The target was a response regulator transcription factor from Eubacteriales, or possibly one domain of it.

Target sequence: MRRHILTIGIRGCLLNTLENTAQKEQVQIISQSSMETAEWLLAHRRFAVVICDLELFLQRTPNFLNEIRQQPPYIIVIGNAGTKYDWRVEDDADLFLSYQTPLSKLWAIITSALSSRADD

Starting minibinder: MSEEEKERLRKIFSKLIPEFFEEMKRRGIVPKNFDDAWDYMLDFLSDRGLADDKDYLELIYELLKKVWNA

Structure prediction before any mutation:
Amino acid sequence: MRRHILTIGIRGCLLNTLENTAQKEQVQIISQSSMETAEWLLAHRRFAVVICDLELFLQRTPNFLNEIRQQPPYIIVIGNAGTKYDWRVEDDADLFLSYQTPLSKLWAIITSALSSRADD
Amino acid sequence: MSEEEKERLRKIFSKLIPEFFEEMKRRGIVPKNFDDAWDYMLDFLSDRGLADDKDYLELIYELLKKVWNA
């Protein structure tokens, strides 16, 4: 079974680097620019990892977690350092990072999450 | 999206379905079930820049489902 990563609102050099690294690891990235389409995909496809921009994550619908299939992905939210948000938002994701996080650290976290879901 | 726009897209995407299966055949891939076929279709669409639009995805999903169950 191929492993799929869903990105939501991740753009530019970060997305390009994630795509290049994923290709080397035989991991597919599906990239989305909107929460609406991302939520539809989560209802129609399993993903091992979701990487979501914080501003888009804050715009998620109440159905976001309900749209996820029975086996939820590991959810990483990435935002600008110092961005304020309601602490209750942290209940809806597994990890919050800044865009200043070194890419090697981000990929190590992704790889760990993919390995923990290998039995799917 | 209007019904007229949906019908135009259906005609375009109907041609895409055979292209998808020809690509799978060329790669030696035989999808095992519909979920498997949809997974490969999503990869196929992503490679062509067609995977970032809900209306497109919904139409292609339904078209693939019809062909798969035919």

All structures and binding effects here were computed rather than measured, so they may be mistaken.

The first mutant made two changes in the binder's second helix, D39S and D43N, and scored below the starting design. Asp39 had formed a salt bridge with target Arg45, and Asp43 with target Arg2. Ser39 still hydrogen-bonded to Arg45, but Asn43 lost both Arg2 and a hydrogen bond to target His4, and the binder shifted. The start remained the running best.

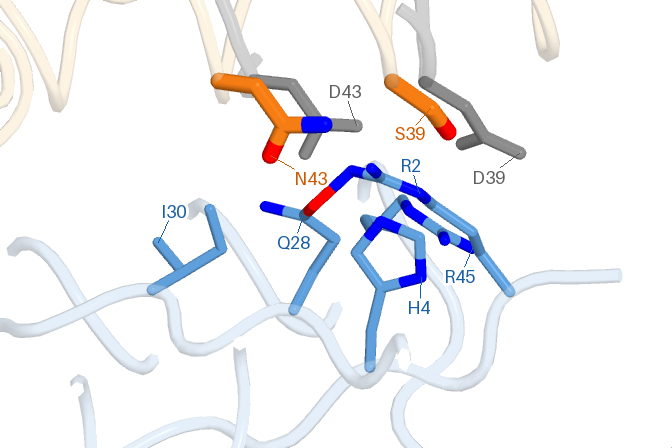
D39S and D43N near target Arg2, His4 and Arg45, with old side chains gray, new ones orange and target residues blue. In every panel, a dashed line is a polar contact in that particular model; the text goes by what most predictions agree on, which may be fewer bonds.

L42R with D52H brought a large predicted loss. Leu42 had rested against target Leu41 and Arg45, while Asp52, in a loop, had hydrogen-bonded to target Ser33. The mutant could not be placed reliably, so repulsion between Arg42 and Arg45 was only one possible cause.

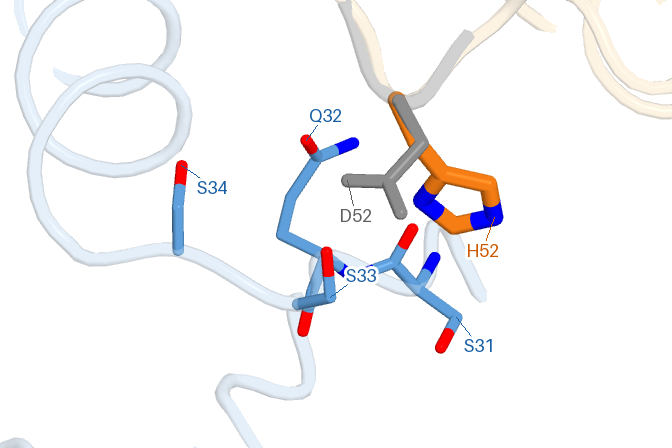
D52H overlaid on the earlier pose, near target Gln32 and Ser33.

A51G, in the same loop, scored below the running best. The backbone hydrogen bond to target Gln32 survived, so the contacts did not explain the loss. Glycine may have made the loop too flexible.

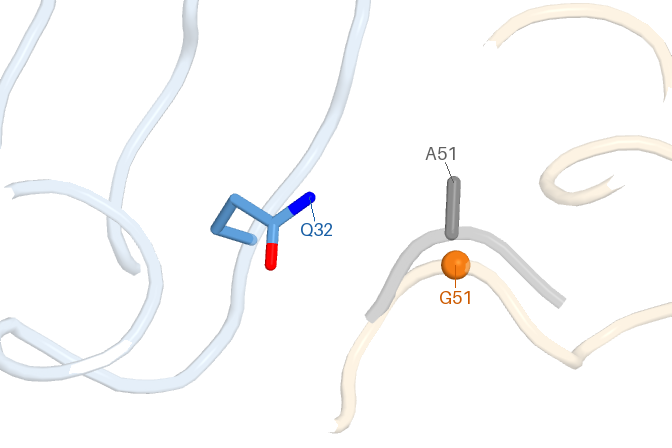
A51G beside target Gln32.

D39Y gave a predicted loss. Tyrosine reached target Met1, Arg2 and His4 and still lay against Arg45, but gave up the salt bridge. Touching more of the target was not enough, perhaps because a bulky ring suited this polar spot poorly.

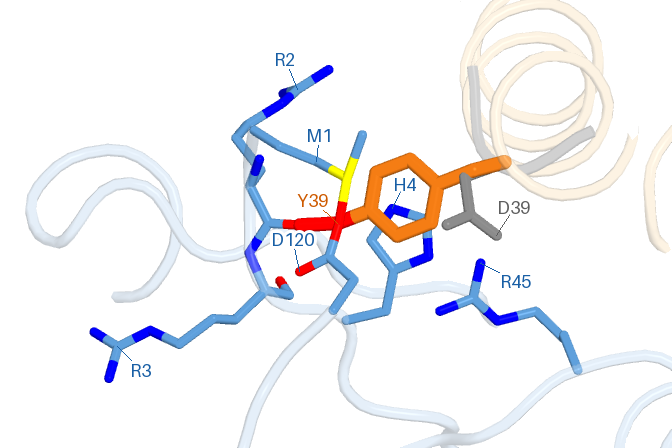
D39Y among target Met1, Arg2, His4 and Arg45.

Pairing L42R with L57I put the design far below the running best, with no dependable binding position. Leu57, in the third helix, had packed against target Trp40 and Leu41. Both replaced leucines had touched Leu41, so either change could have disturbed that hydrophobic patch.

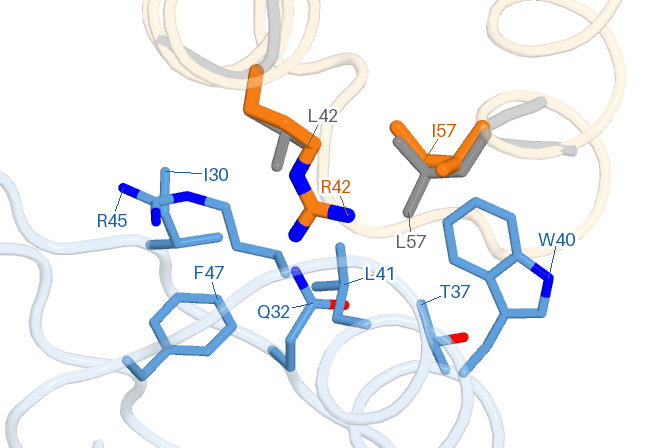
L42R and L57I overlaid on the earlier pose, near target Trp40, Leu41 and Arg45.

S46A and D53Y together produced a large predicted loss and left the binder's placement uncertain. Ser46 had only grazed the target strand from Gln28 to Ile30, and loop residue Asp53 had just brushed target Thr37. Such faint contacts did not account for the result.

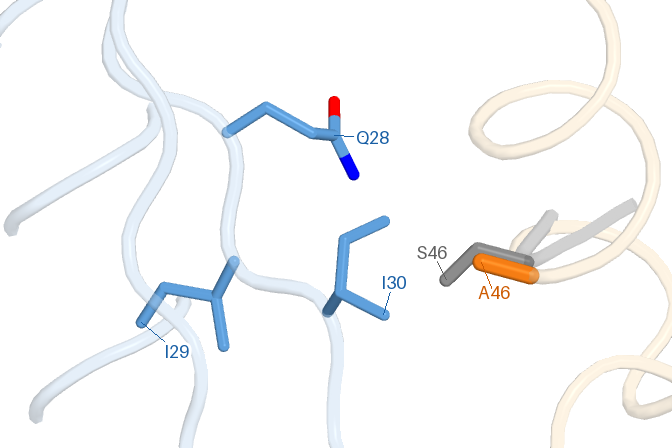
S46A beside target Gln28, Ile29 and Ile30.

The mutant carrying R27A and L42E scored far below the running best. Removing Arg27 from the first helix might have eased repulsion with target Arg2, but no credible complex emerged to show it. One possible cost was putting a charge where Leu42 had covered target Leu41.

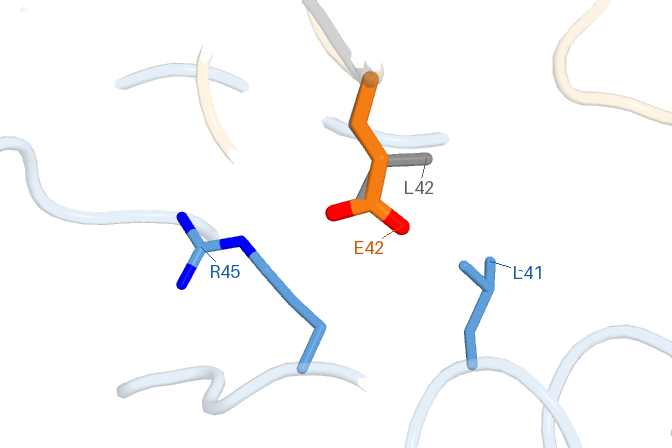
L42E overlaid on the earlier pose, near target Leu41 and Arg45.

For L57I with Y61N, the predicted loss was large. Leu57 and Tyr61, a helical turn apart, had both leaned on target Trp40, with Tyr61 also meeting target His44. Reshaping one side chain and shrinking the other probably weakened that packing, though the new arrangement was too uncertain to tell.

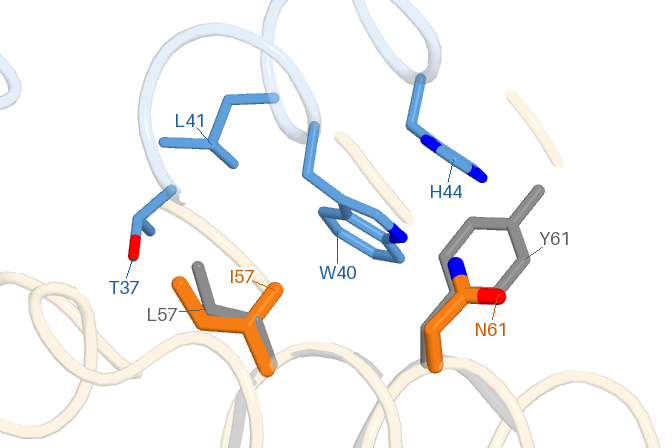
L57I and Y61N near target Trp40, Leu41 and His44.

L42P, D43M and Y61L together scored far below the running best, and the binder found no convincing position. Proline tends to break helices, methionine could not replace Asp43's salt bridge to target Arg2, and leucine lacked the ring that had met target Trp40 and His44. Any of these could have contributed.

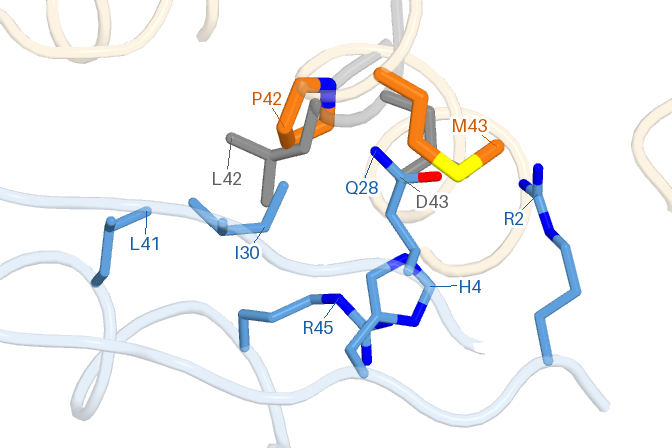
L42P and D43M overlaid on the earlier pose, near target Arg2, His4, Leu41 and Arg45.

Combining L42G with L57F led to a large predicted loss. Glycine removed a side chain that had touched target Leu41 and Arg45, while phenylalanine may have crowded target Trp40. Without a trustworthy structure, both explanations remained guesses.

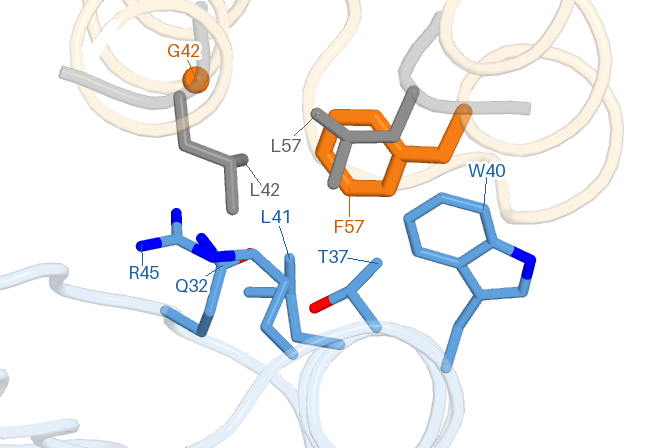
L42G and L57F near target Trp40, Leu41 and Arg45.

D39S on its own scored above the starting design and became the running best. Serine traded the salt bridge and packing with target Arg45 for a hydrogen bond, suggesting that a small polar group fitted better than aspartate or tyrosine. This also pointed to D43N as the source of the first mutant's loss.

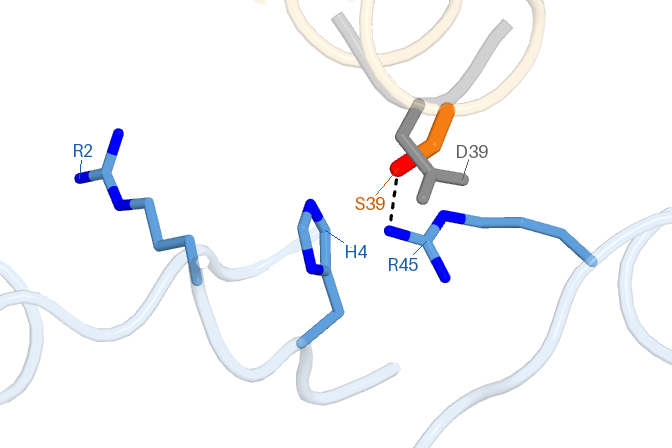
D39S near target Arg2, His4 and Arg45.

Adding D35H and K54Q caused a large predicted loss, with no reliable placement on the target. Asp35 had made no lasting contact, whereas Lys54, in the third helix, had lain along target Glu36, Thr37 and Trp40 and formed a salt bridge with Glu36. That made K54Q the likelier culprit, although it was not tested alone.

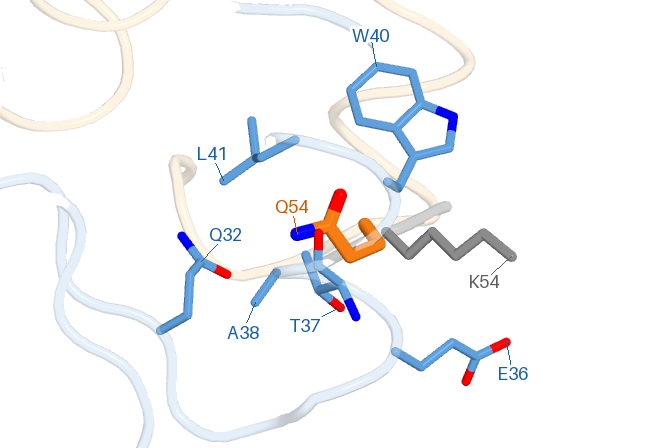
K54Q overlaid on the earlier pose, near target Glu36, Thr37 and Trp40.

L45I with D53N delivered a predicted gain, and both joined Ser39 in the running best. Binder position 45, in the second helix, had no steady contact before or after, and Asn53 skimmed target Thr37 just as Asp53 had. The contacts revealed neither the reason nor which change mattered.

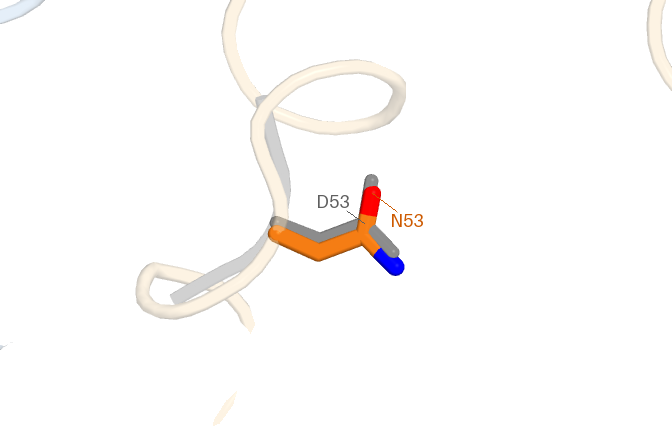
D53N, with no target residue close enough to be drawn.

L57V scored far below the new running best. The shorter valine still touched target Trp40 but no longer reached Leu41. Elsewhere, binder Asp43 recovered its salt bridge to Arg2, which had lapsed in the running best, and Lys54 gained a backbone hydrogen bond to target Thr37. Neither compensated, suggesting that leucine's reach and shape were important.

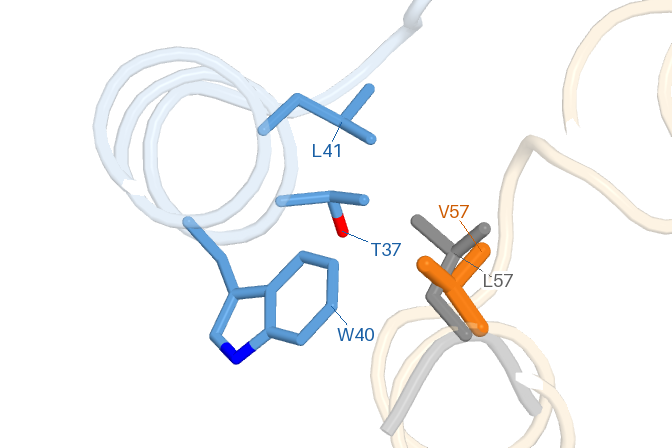
L57V near target Thr37, Trp40 and Leu41.

With D43G and Y61H came a large predicted loss. His61 kept tyrosine's partners, target Trp40 and His44. Gly43, however, lost the hydrogen bond to target His4 and most of the contact with Gln28, and binder Leu42 came away from target Ile30. The contacts implicated glycine without clearing histidine.

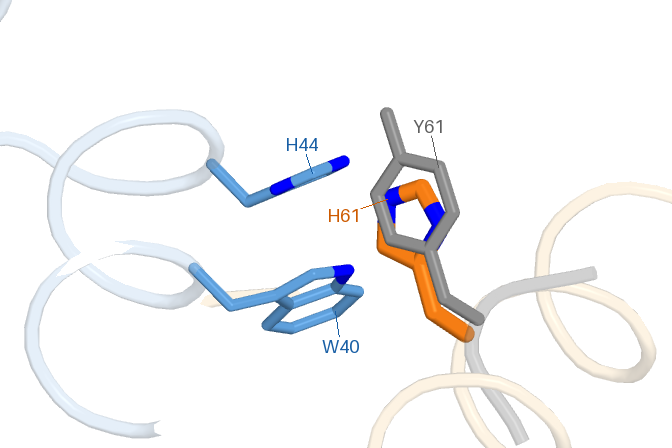
Y61H beside target Trp40 and His44.

Y40W, in the binder's second helix, scored about level with the running best and was not kept. Tyrosine had made only glancing contact with target Met1, while tryptophan settled against target Arg2, and Asp43's salt bridge to that arginine returned. These added contacts brought no clear predicted benefit.

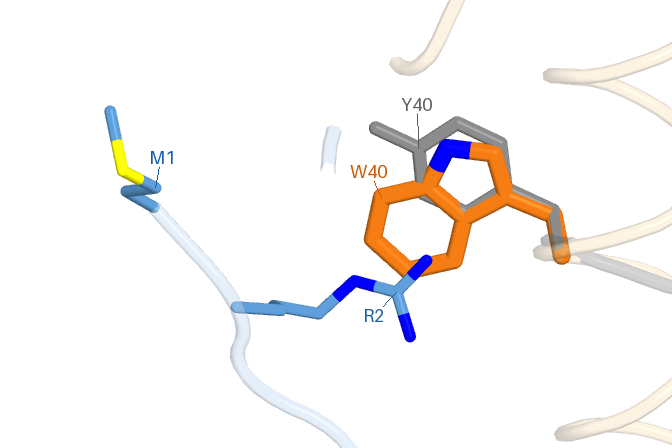
Y40W near target Met1 and Arg2.

Y40W, L42T and D47E together scored above the running best, and all were carried forward. Binder Trp40 again lay against target Arg2. Thr42 exchanged leucine's packing on target Ile30 and Leu41 for packing and a hydrogen bond with Arg45, while Glu47 dropped aspartate's faint contact with target Gln28. Nearby, Ser39 added a hydrogen bond to Arg2 and a backbone one to Arg45, and Asp43 left Gln28 and regained its Arg2 salt bridge. Since Y40W alone had been neutral, a polar network involving Thr42 was a plausible explanation, though no mutant isolated it.

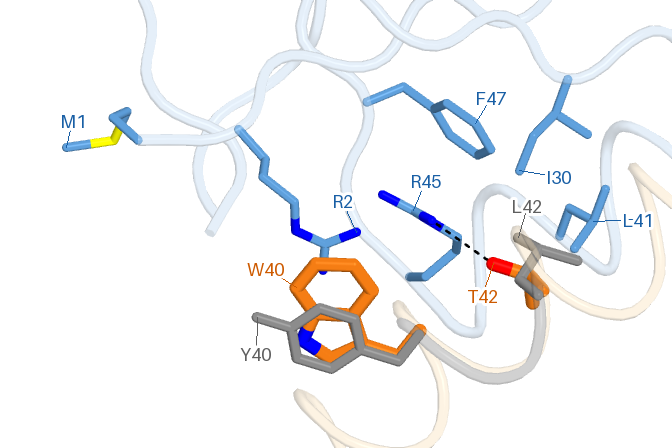
L42T and Y40W near target Arg2, Ile30, Leu41 and Arg45.

S39D with E58M resulted in a predicted loss. Asp39 restored the salt bridge to target Arg45 but lost serine's hydrogen bond to Arg2. In the third helix, Met58 still touched target Trp40, without glutamate's hydrogen bond to it. The result agreed with the earlier preference for serine, though either change could have hurt.

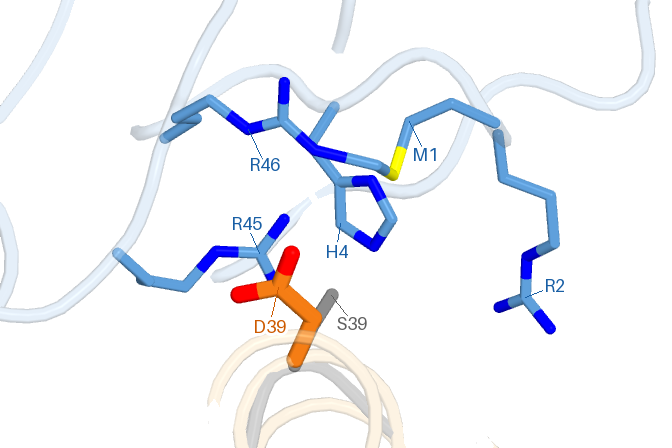
S39D near target Arg2, His4 and Arg45.

K54H scored below the running best. Histidine maintained the packing against target Glu36, Thr37 and Trp40, but the salt bridge to Glu36 disappeared, as did binder Glu58's hydrogen bond to target Trp40. Lysine's positive charge and long reach probably offered something a mostly neutral ring could not.

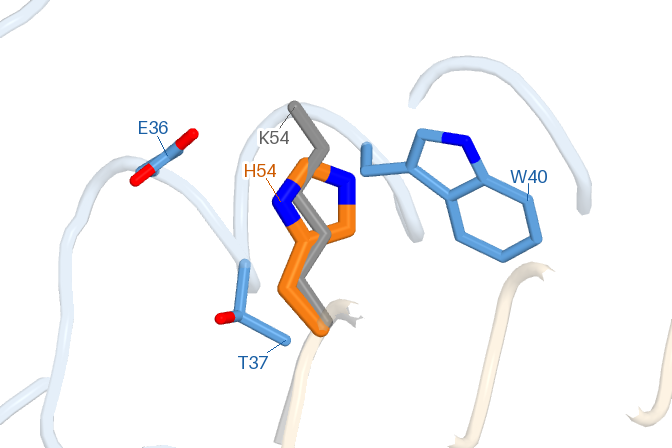
K54H beside target Glu36, Thr37 and Trp40.

The best design overall carried D39S, Y40W, L42T, L45I, D47E and D53N. It scored far above the start, and its interface was predicted with confidence.

Final sequence: MSEEEKERLRKIFSKLIPEFFEEMKRRGIVPKNFDDAWSWMTDFISERGLADNKDYLELIYELLKKVWNA

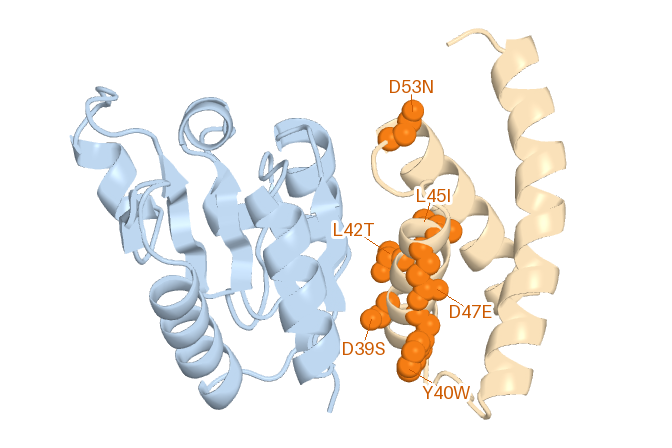
The final complex, with the target pale blue, the binder pale orange and side chains that differ from the start as orange spheres.

The predictions favored a binder that surrounded the target's helical patch of Trp40, Leu41 and His44, using aromatic rings at binder positions 38 and 61 and leucine at 57. Beside these, Lys54 supplied a positive charge for target Glu36, and Glu58 a hydrogen bond to target Trp40. In the loop, Ala51 and Asp52 held target Gln32 and Ser33.

Around target Arg2, His4 and Arg45, the preference was for compact polar side chains: serine at binder position 39, aspartate at 43 and, alongside Y40W and D47E, threonine at 42. The clearest things to avoid were shortening Leu57, removing the charge of Lys54 or Asp43, and placing glycine at 51 or tyrosine at 39. Charged residues, proline and glycine at 42 also accompanied large predicted losses, though always together with other changes.